Swapping residues in a nanobody against a Streptomyces UBP-type domain

The target is a UBP-type domain-containing protein from Streptomyces, possibly a single domain of it: MTSPHGIDPAVPPSGTGCVECDAGGGWWFHLRRCAQCGHIGCCDDSPGKHATAHARDSGHPVIRSFEPGEAWFYDYETSEGYASGPPLAPPESHPVDQPTPGPAGRVPADWADRLG

The starting binder is a nanobody, numbered sequentially rather than by an antibody scheme: QVQLVESGGGLVQAGGSLRLSCAVSGRIRSRKPVGWFRQAPGKEREFVATIRWRRGFKLYADSVKGRFTISRDTAKNMVFLQMNSLKIEDTALYYCAVSTNLLSDNFALPSAYDYWGQGTQVTVSS

Structure prediction before any mutation:
Amino acid sequence: MTSPHGIDPAVPPSGTGCVECDAGGGWWFHLRRCAQCGHIGCCDDSPGKHATAHARDSGHPVIRSFEPGEAWFYDYETSEGYASGPPLAPPESHPVDQPTPGPAGRVPADWADRLG
Amino acid sequence: QVQLVESGGGLVQAGGSLRLSCAVSGRIRSRKPVGWFRQAPGKEREFVATIRWRRGFKLYADSVKGRFTISRDTAKNMVFLQMNSLKIEDTALYYCAVSTNLLSDNFALPSAYDYWGQGTQVTVSS
């Protein structure tokens, strides 16, 4: 399989929520997809920052937004993002009816004060 | 209130360089983007580049990747766009914009941005 730098288009996402948050009972603001292995992790505004931790721990340099209607990619090696990239194996986002922040039942009432 | 003033536009030959500046007055939230957009005559406003204020996350339109660099100086409340290897198709009115909305990650969409400057003209000649 021929892949661009840090991207394996055939690999599907791990699920619809942040892997580490689901395992640990945490919550996320926005979701990112590792473009290489399909890991779904929470964004840097989220308490856990698991997408960045995954990129650091795995060495996989590229993520795509996993938010509906977003197509941008970000490369941790260059610290630069791009508005589009190659299509990745579906689904391209979490479901449109999935709450943001999420998941339902784990998001504190004051979540907006906890971003960052 | 946030106000934005662009400067640094002008006439430049193809292959040349230009540096745009955006002076931002008012408070910018740390996770929100400040970005550059452009509009050529007869075209819709298009995304150029954005940067998050504190963390420096940068996003570029594919058409400018490798040629343009966005940066900021948080002490001076300034955002910059270094434009190298300019092409005739880069000719446009360039706008600086900031989002203060907590809920959007659509940094490449003009609708994500609340405050806009009046623009600075960049004209690239052959």

All structures and outcomes here are computed predictions, untested by experiment.

1. Problem: The starting binder is the first parent. Its Leu103, in the CDR3 loop, rests against target Trp111. Is Leu103Glu predicted to improve on it? Solution: No, it is a step backward, and the variant has no reliable bound structure. A charged carboxylate is probably a poor substitute for leucine beside an aromatic ring.

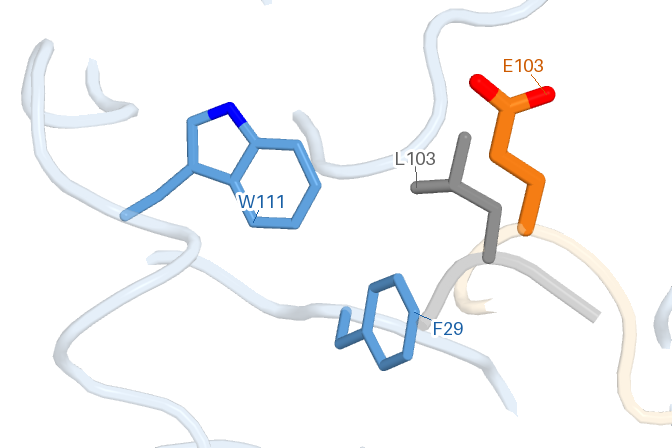
Leu103Glu near target Phe29 and Trp111, with the old side chain gray, the new one orange and target residues blue. These views use one predicted model apiece and draw its polar contacts as dashes; the text goes by what most predictions agree on, which may be fewer bonds.

2. Problem: Binder Leu59, in CDR2, lies against target Trp72, Gly81 and Tyr82. Binder Asp105, in CDR3, hydrogen-bonds to target His30 and Trp72 and forms a salt bridge with Arg32, but sits near negatively charged Glu70. How does predicted binding shift, if at all, with Leu59Pro+Asp105Glu? Solution: It shifts sharply downward, leaving the binder's placement uncertain. Proline may distort the backbone, or glutamate may be too long; the two effects cannot be separated.

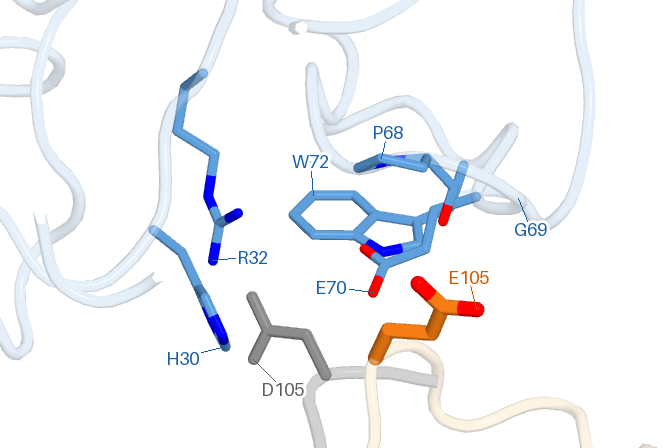
Asp105Glu, laid onto the parent's pose, near target His30, Arg32, Glu70 and Trp72.

3. Problem: Binder Arg52, in CDR2, forms a salt bridge with target Asp45, while Leu103 touches target Trp111. Is Arg52His+Leu103Phe likely to make the binder stickier? Solution: No, it is predicted to be less sticky, with no dependable pose. Histidine is short and mostly neutral, so it probably cannot keep the bridge, though the bulkier phenylalanine may share the blame.

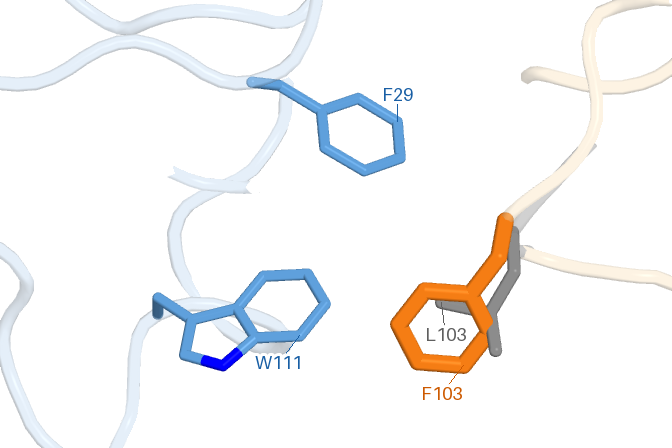
Leu103Phe near target Phe29 and Trp111.

4. Problem: Binder Asp105 sits among target His30, Arg32, Glu70 and Trp72. Would Asp105Gln lose grip on the target? Solution: Yes, its modelled grip loosens, and its pose is uncertain. Glutamine removes the repulsion from Glu70, but it gives up the salt bridge and may be too long for the space.

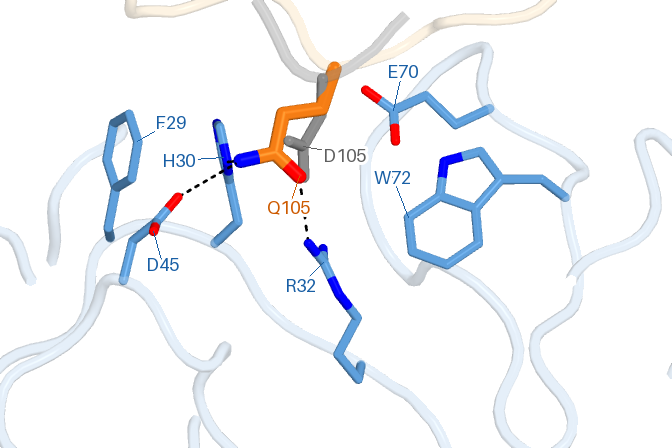
Asp105Gln near target His30, Arg32, Glu70 and Trp72.

5. Problem: Binder Arg31, in CDR1, leans on target Asp45 and Leu115, and Leu59 on target Trp72, Gly81 and Tyr82. Can you order Arg31Lys+Leu59Ile without worrying about losing binding? Solution: No, predicted binding drops, and no convincing complex emerges. Both swaps preserve chemical character, so shape may matter: isoleucine, for example, branches closer to the backbone. Neither swap is isolated here.

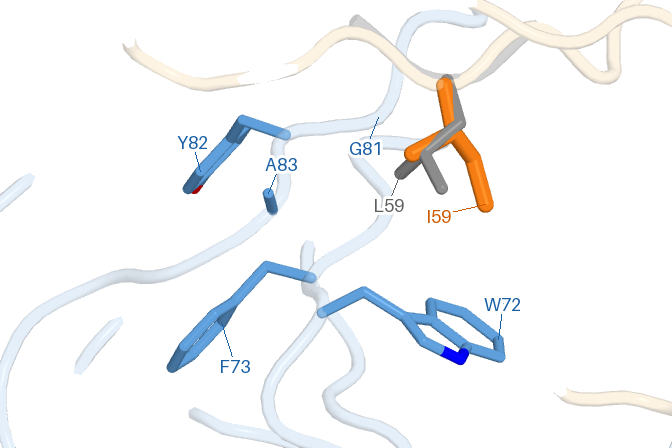
Leu59Ile near target Trp72, Gly81 and Tyr82.

6. Problem: Binder Arg52 pairs with target Asp45. Could Arg52Ala weaken the interaction? Solution: Yes, it is predicted to weaken it, and the binder cannot be placed with confidence. Alanine has neither reach nor charge, which suggests that the salt bridge helps anchor the binder.

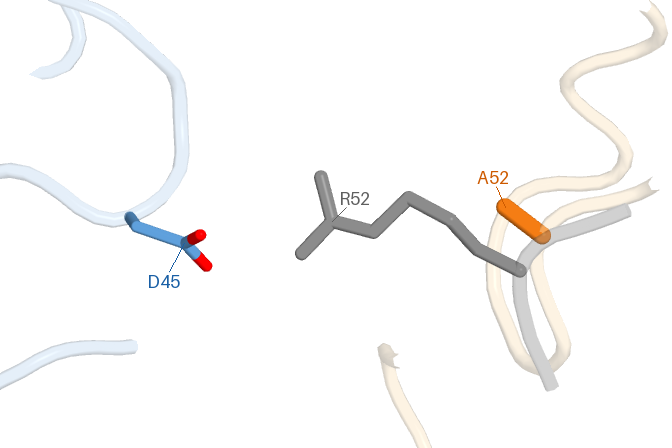
Arg52Ala near target Asp45.

7. Problem: Binder Arg31 contacts target Asp45 and Leu115, while Ser104, in CDR3, grazes target His30. Is Arg31Asn+Ser104Tyr predicted to improve on the parent? Solution: No, it is a large step backward, without a trustworthy pose. Tyrosine may crowd the loop against the target, although the shorter asparagine could also contribute.

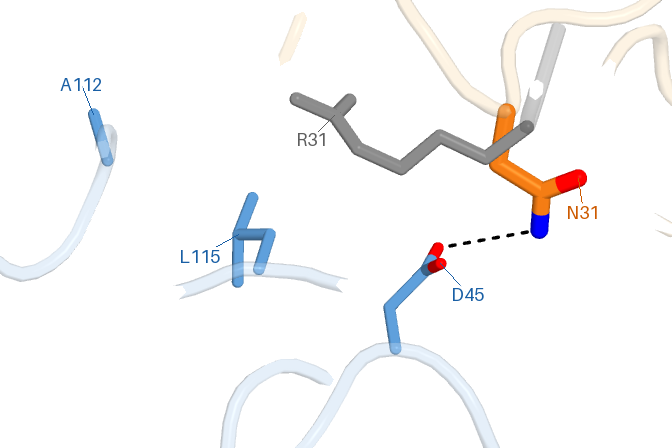
Arg31Asn near target Asp45, Ala112 and Leu115.

8. Problem: Binder Asp105 bonds to target His30, Arg32 and Trp72, with Glu70 close by. Which way does predicted binding move with Asp105Ser, if it moves? Solution: It moves strongly upward, and this variant becomes the parent. Ser105 still touches His30, hydrogen-bonds to Arg32 and Glu70, and makes backbone hydrogen bonds with Glu70 and Trp72. A small, neutral hydroxyl seems to suit both charges, turning a repulsive neighbor into a partner. Binder Phe47 loses contact with target Ala83, a cost that is apparently outweighed.

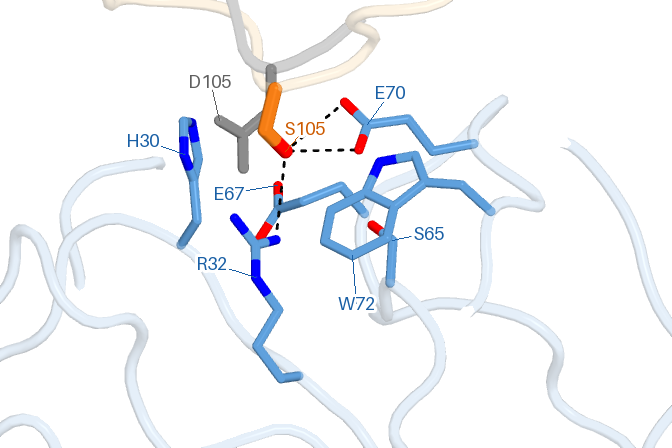
Asp105Ser near target His30, Arg32, Glu70 and Trp72.

9. Problem: In this parent, Arg31 only brushes target Asp45, Leu115 and Gly116, and Ser104 brushes target His30 and Glu70. Is Arg31His+Ser104Leu likely to make the binder stickier? Solution: No, it is predicted to be far less sticky, and its placement is unreliable. A bulky, oily leucine may fit poorly beside these polar residues, but histidine's part is unknown.

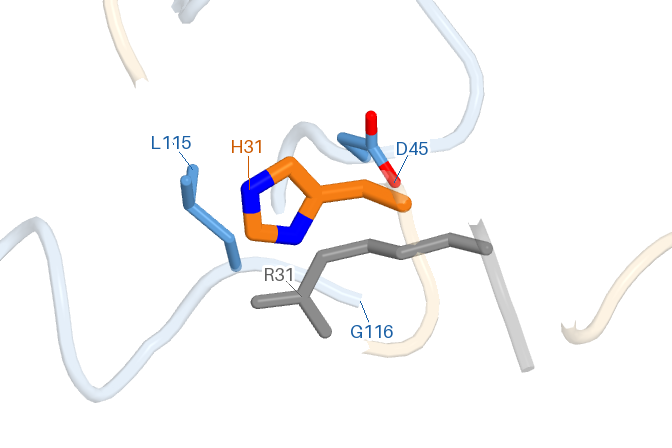
Arg31His near target Asp45, Leu115 and Gly116.

10. Problem: Binder Arg52 retains its salt bridge to target Asp45. Would Arg52Asn lose grip? Solution: Yes, its predicted grip loosens greatly. Asn52 makes no lasting target contact, and binder Ser105 loses its backbone bond to target Glu70. Binder Phe47 regains target Ala83 and Lys65 bonds to target Tyr82, but these gains do not compensate. Position 52 appears to need a long, positive side chain.

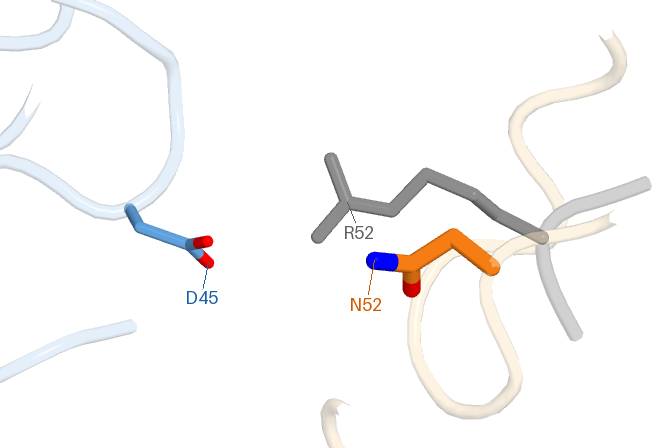
Arg52Asn near target Asp45.

11. Problem: Binder Phe57, in CDR2, nestles against target Trp72 and Tyr74. Binder Asn106, in CDR3, lies against target Glu70, making a backbone bond with it and a hydrogen bond to Gly69's backbone. Can you order Phe57Trp+Asn106Arg without fear of losing binding? Solution: No, binding is expected to drop steeply. Trp57 keeps Tyr74 but loses Trp72, and Arg106 loses Gly69 without forming a salt bridge to Glu70. Despite new contacts elsewhere, one or both larger side chains probably spoil a close fit.

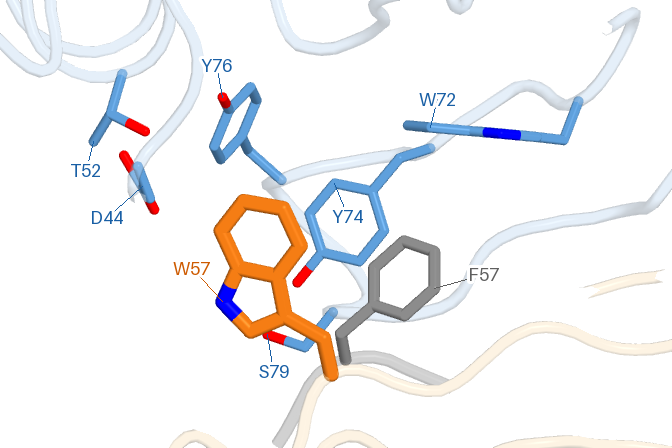
Phe57Trp near target Trp72 and Tyr74.

12. Problem: Binder Leu103 now makes a backbone hydrogen bond with target His30, and Ser105 bonds to target Arg32, Glu70 and Trp72. Could Leu103Ile+Ser105Val weaken the interaction? Solution: Yes, it is predicted to weaken it greatly, leaving no credible pose. Valine lacks serine's hydroxyl, and either branched replacement could disturb the loop's backbone bonds.

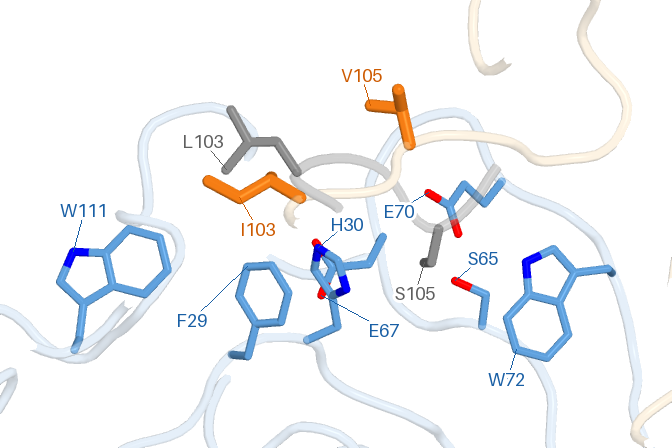
Leu103Ile+Ser105Val, laid onto the parent's pose, near target His30, Glu70, Trp72 and Trp111.

13. Problem: Binder Lys32, in CDR1, has no consistent target contact, and Ser104 lightly touches target His30 and Glu70. Is Lys32Tyr+Ser104Thr predicted to improve on the parent? Solution: Yes, it is an improvement, and both swaps carry forward. Thr104 hydrogen-bonds to Glu70, while Tyr32 makes no regular contact. Binder Arg55 moves away from target Asp44 and like-charged Lys49, and Asn106 loses its bond to target Gly69. Threonine may hold its hydroxyl in a better position, but an indirect effect of tyrosine remains possible.

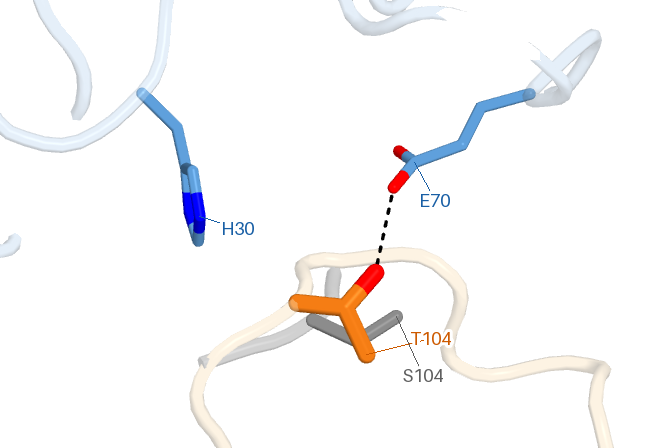
Ser104Thr near target His30 and Glu70.

14. Problem: Binder Arg31 rests on target Asp45 and Leu115. Binder Lys58, in CDR2, touches target Glu80 and bonds backbone to backbone with Ser79 and Gly81. How does predicted binding shift, if at all, with Arg31Ile+Lys58Arg? Solution: It shifts far downward. Ile31 keeps only Leu115, and Arg58 only Gly81. Binder Tyr60 also loses target Tyr82, and Leu103 its bond to target His30. The binder gains contacts around target Trp111 and Ala112, but these probably cannot offset the loosened pairing with the target's strand. Either swap could be responsible.

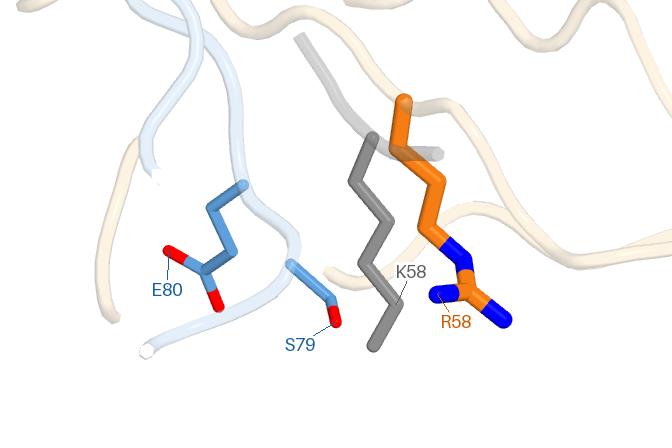
Lys58Arg near target Ser79 and Glu80.

15. Problem: Binder Gly56, in CDR2, just reaches target Ser79, and Ala108, in CDR3, has no persistent target contact. Is Gly56Pro+Ala108Val likely to make the binder stickier? Solution: Yes, it is predicted to be stickier, and it becomes the parent. Pro56 makes a backbone hydrogen bond with target Tyr74, Val108 reaches target Ala83, and Asn106 recovers target Gly69. In exchange, binder Arg31 eases off the target, Leu59 leaves target Tyr82, and Arg52 nears like-charged target Arg32. Proline may stiffen the loop and valine may fill a gap, though neither can be credited alone.

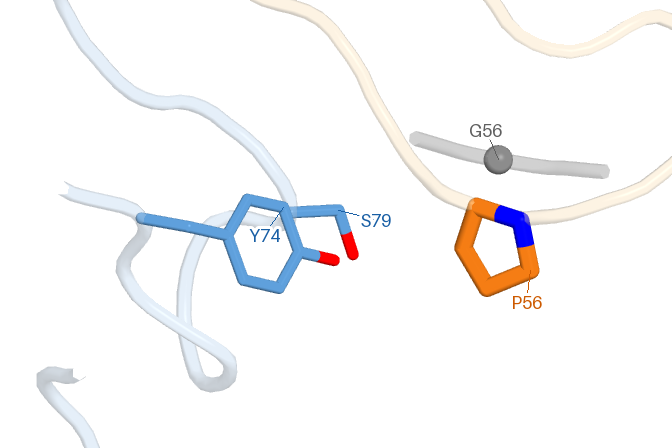
Gly56Pro near target Tyr74 and Ser79.

16. Problem: Binder Ser105 touches target His30 and bonds to Arg32, Glu70 and Trp72. Would Ser105Asn lose grip? Solution: Yes, its computed grip loosens. Asn105 keeps all those partners and adds a hydrogen bond to His30, but its backbone bond with Glu70 disappears, as does binder Thr104's bond to Glu70. The larger amide probably nudges the loop out of place, despite added contacts elsewhere.

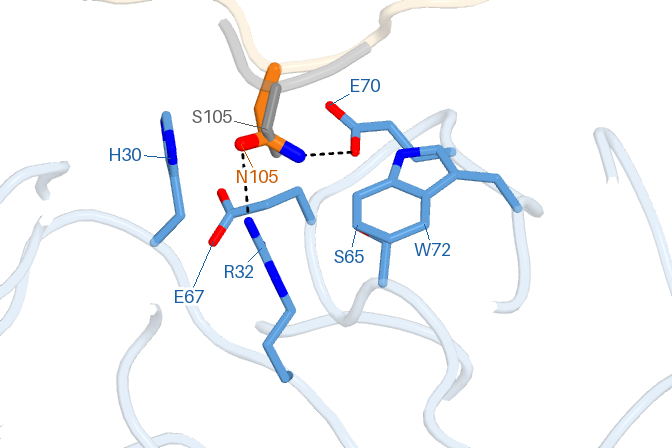
Ser105Asn near target His30, Arg32, Glu70 and Trp72.

17. Problem: Binder Arg31 now only skims target Asp45 and Leu115. Can you order Arg31Gly without worrying about losing binding? Solution: Yes, predicted binding holds about steady, and the parent stays unchanged. Gly31 makes no sustained contact, and binder Arg55 loses its bond to target Gly116's backbone. Arg31 seems dispensable here, hinting that the accompanying swaps drove the earlier losses, though those variants had different parents.

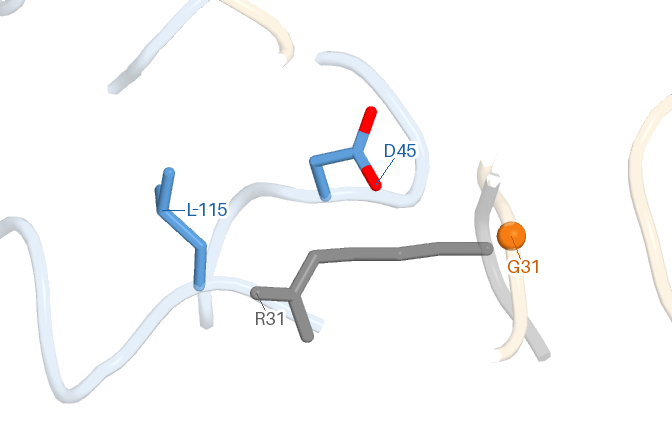
Arg31Gly near target Asp45 and Leu115.

The best design, from variant 15, carries Lys32Tyr+Gly56Pro+Ser104Thr+Asp105Ser+Ala108Val. It has a confidently modelled interface and is predicted to bind far better than the starting binder: QVQLVESGGGLVQAGGSLRLSCAVSGRIRSRYPVGWFRQAPGKEREFVATIRWRRPFKLYADSVKGRFTISRDTAKNMVFLQMNSLKIEDTALYYCAVSTNLLTSNFVLPSAYDYWGQGTQVTVSS

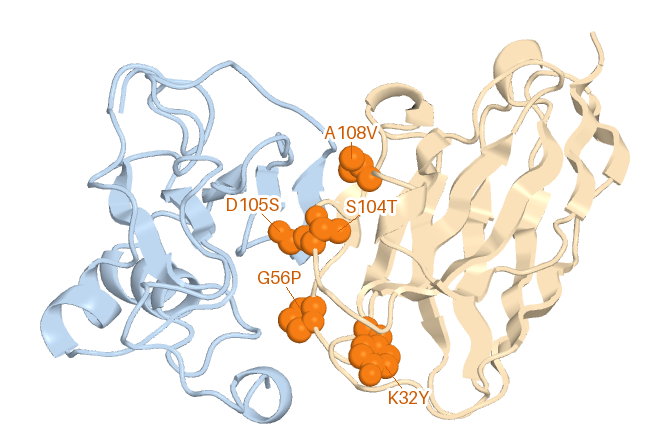
The final complex, with the target pale blue, the binder pale orange and side chains that differ from the start as orange spheres.

For the target's polar patch of His30, Arg32 and Glu70, the predictions favor small hydroxyl side chains on the binder: serine at 105 above all and, less certainly, threonine at 104. Binder Leu103 and Asn106 add hydrogen bonds on either side. Target Asp45 favors a long positive partner, supplied by binder Arg52, with Arg55 also bridging to it.

The predictions also favor keeping binder Phe57 and Leu59 against target Trp72, and the backbones of Lys58 and Tyr60 paired with target Ser79, Gly81 and Ala83. Binder Pro56 and Val108 help as a pair, while position 31 appears to contribute little in the best design.

They argue against shortening or neutralizing binder Arg52, placing an acid or amide at 105, or putting glutamate at 103. Bulkier residues at 57, 104 and 106, other than threonine at 104, also look risky, though they appear only alongside other swaps. Added contacts are seemingly poor compensation for losing the hydrogen bonds that hold the loops in place.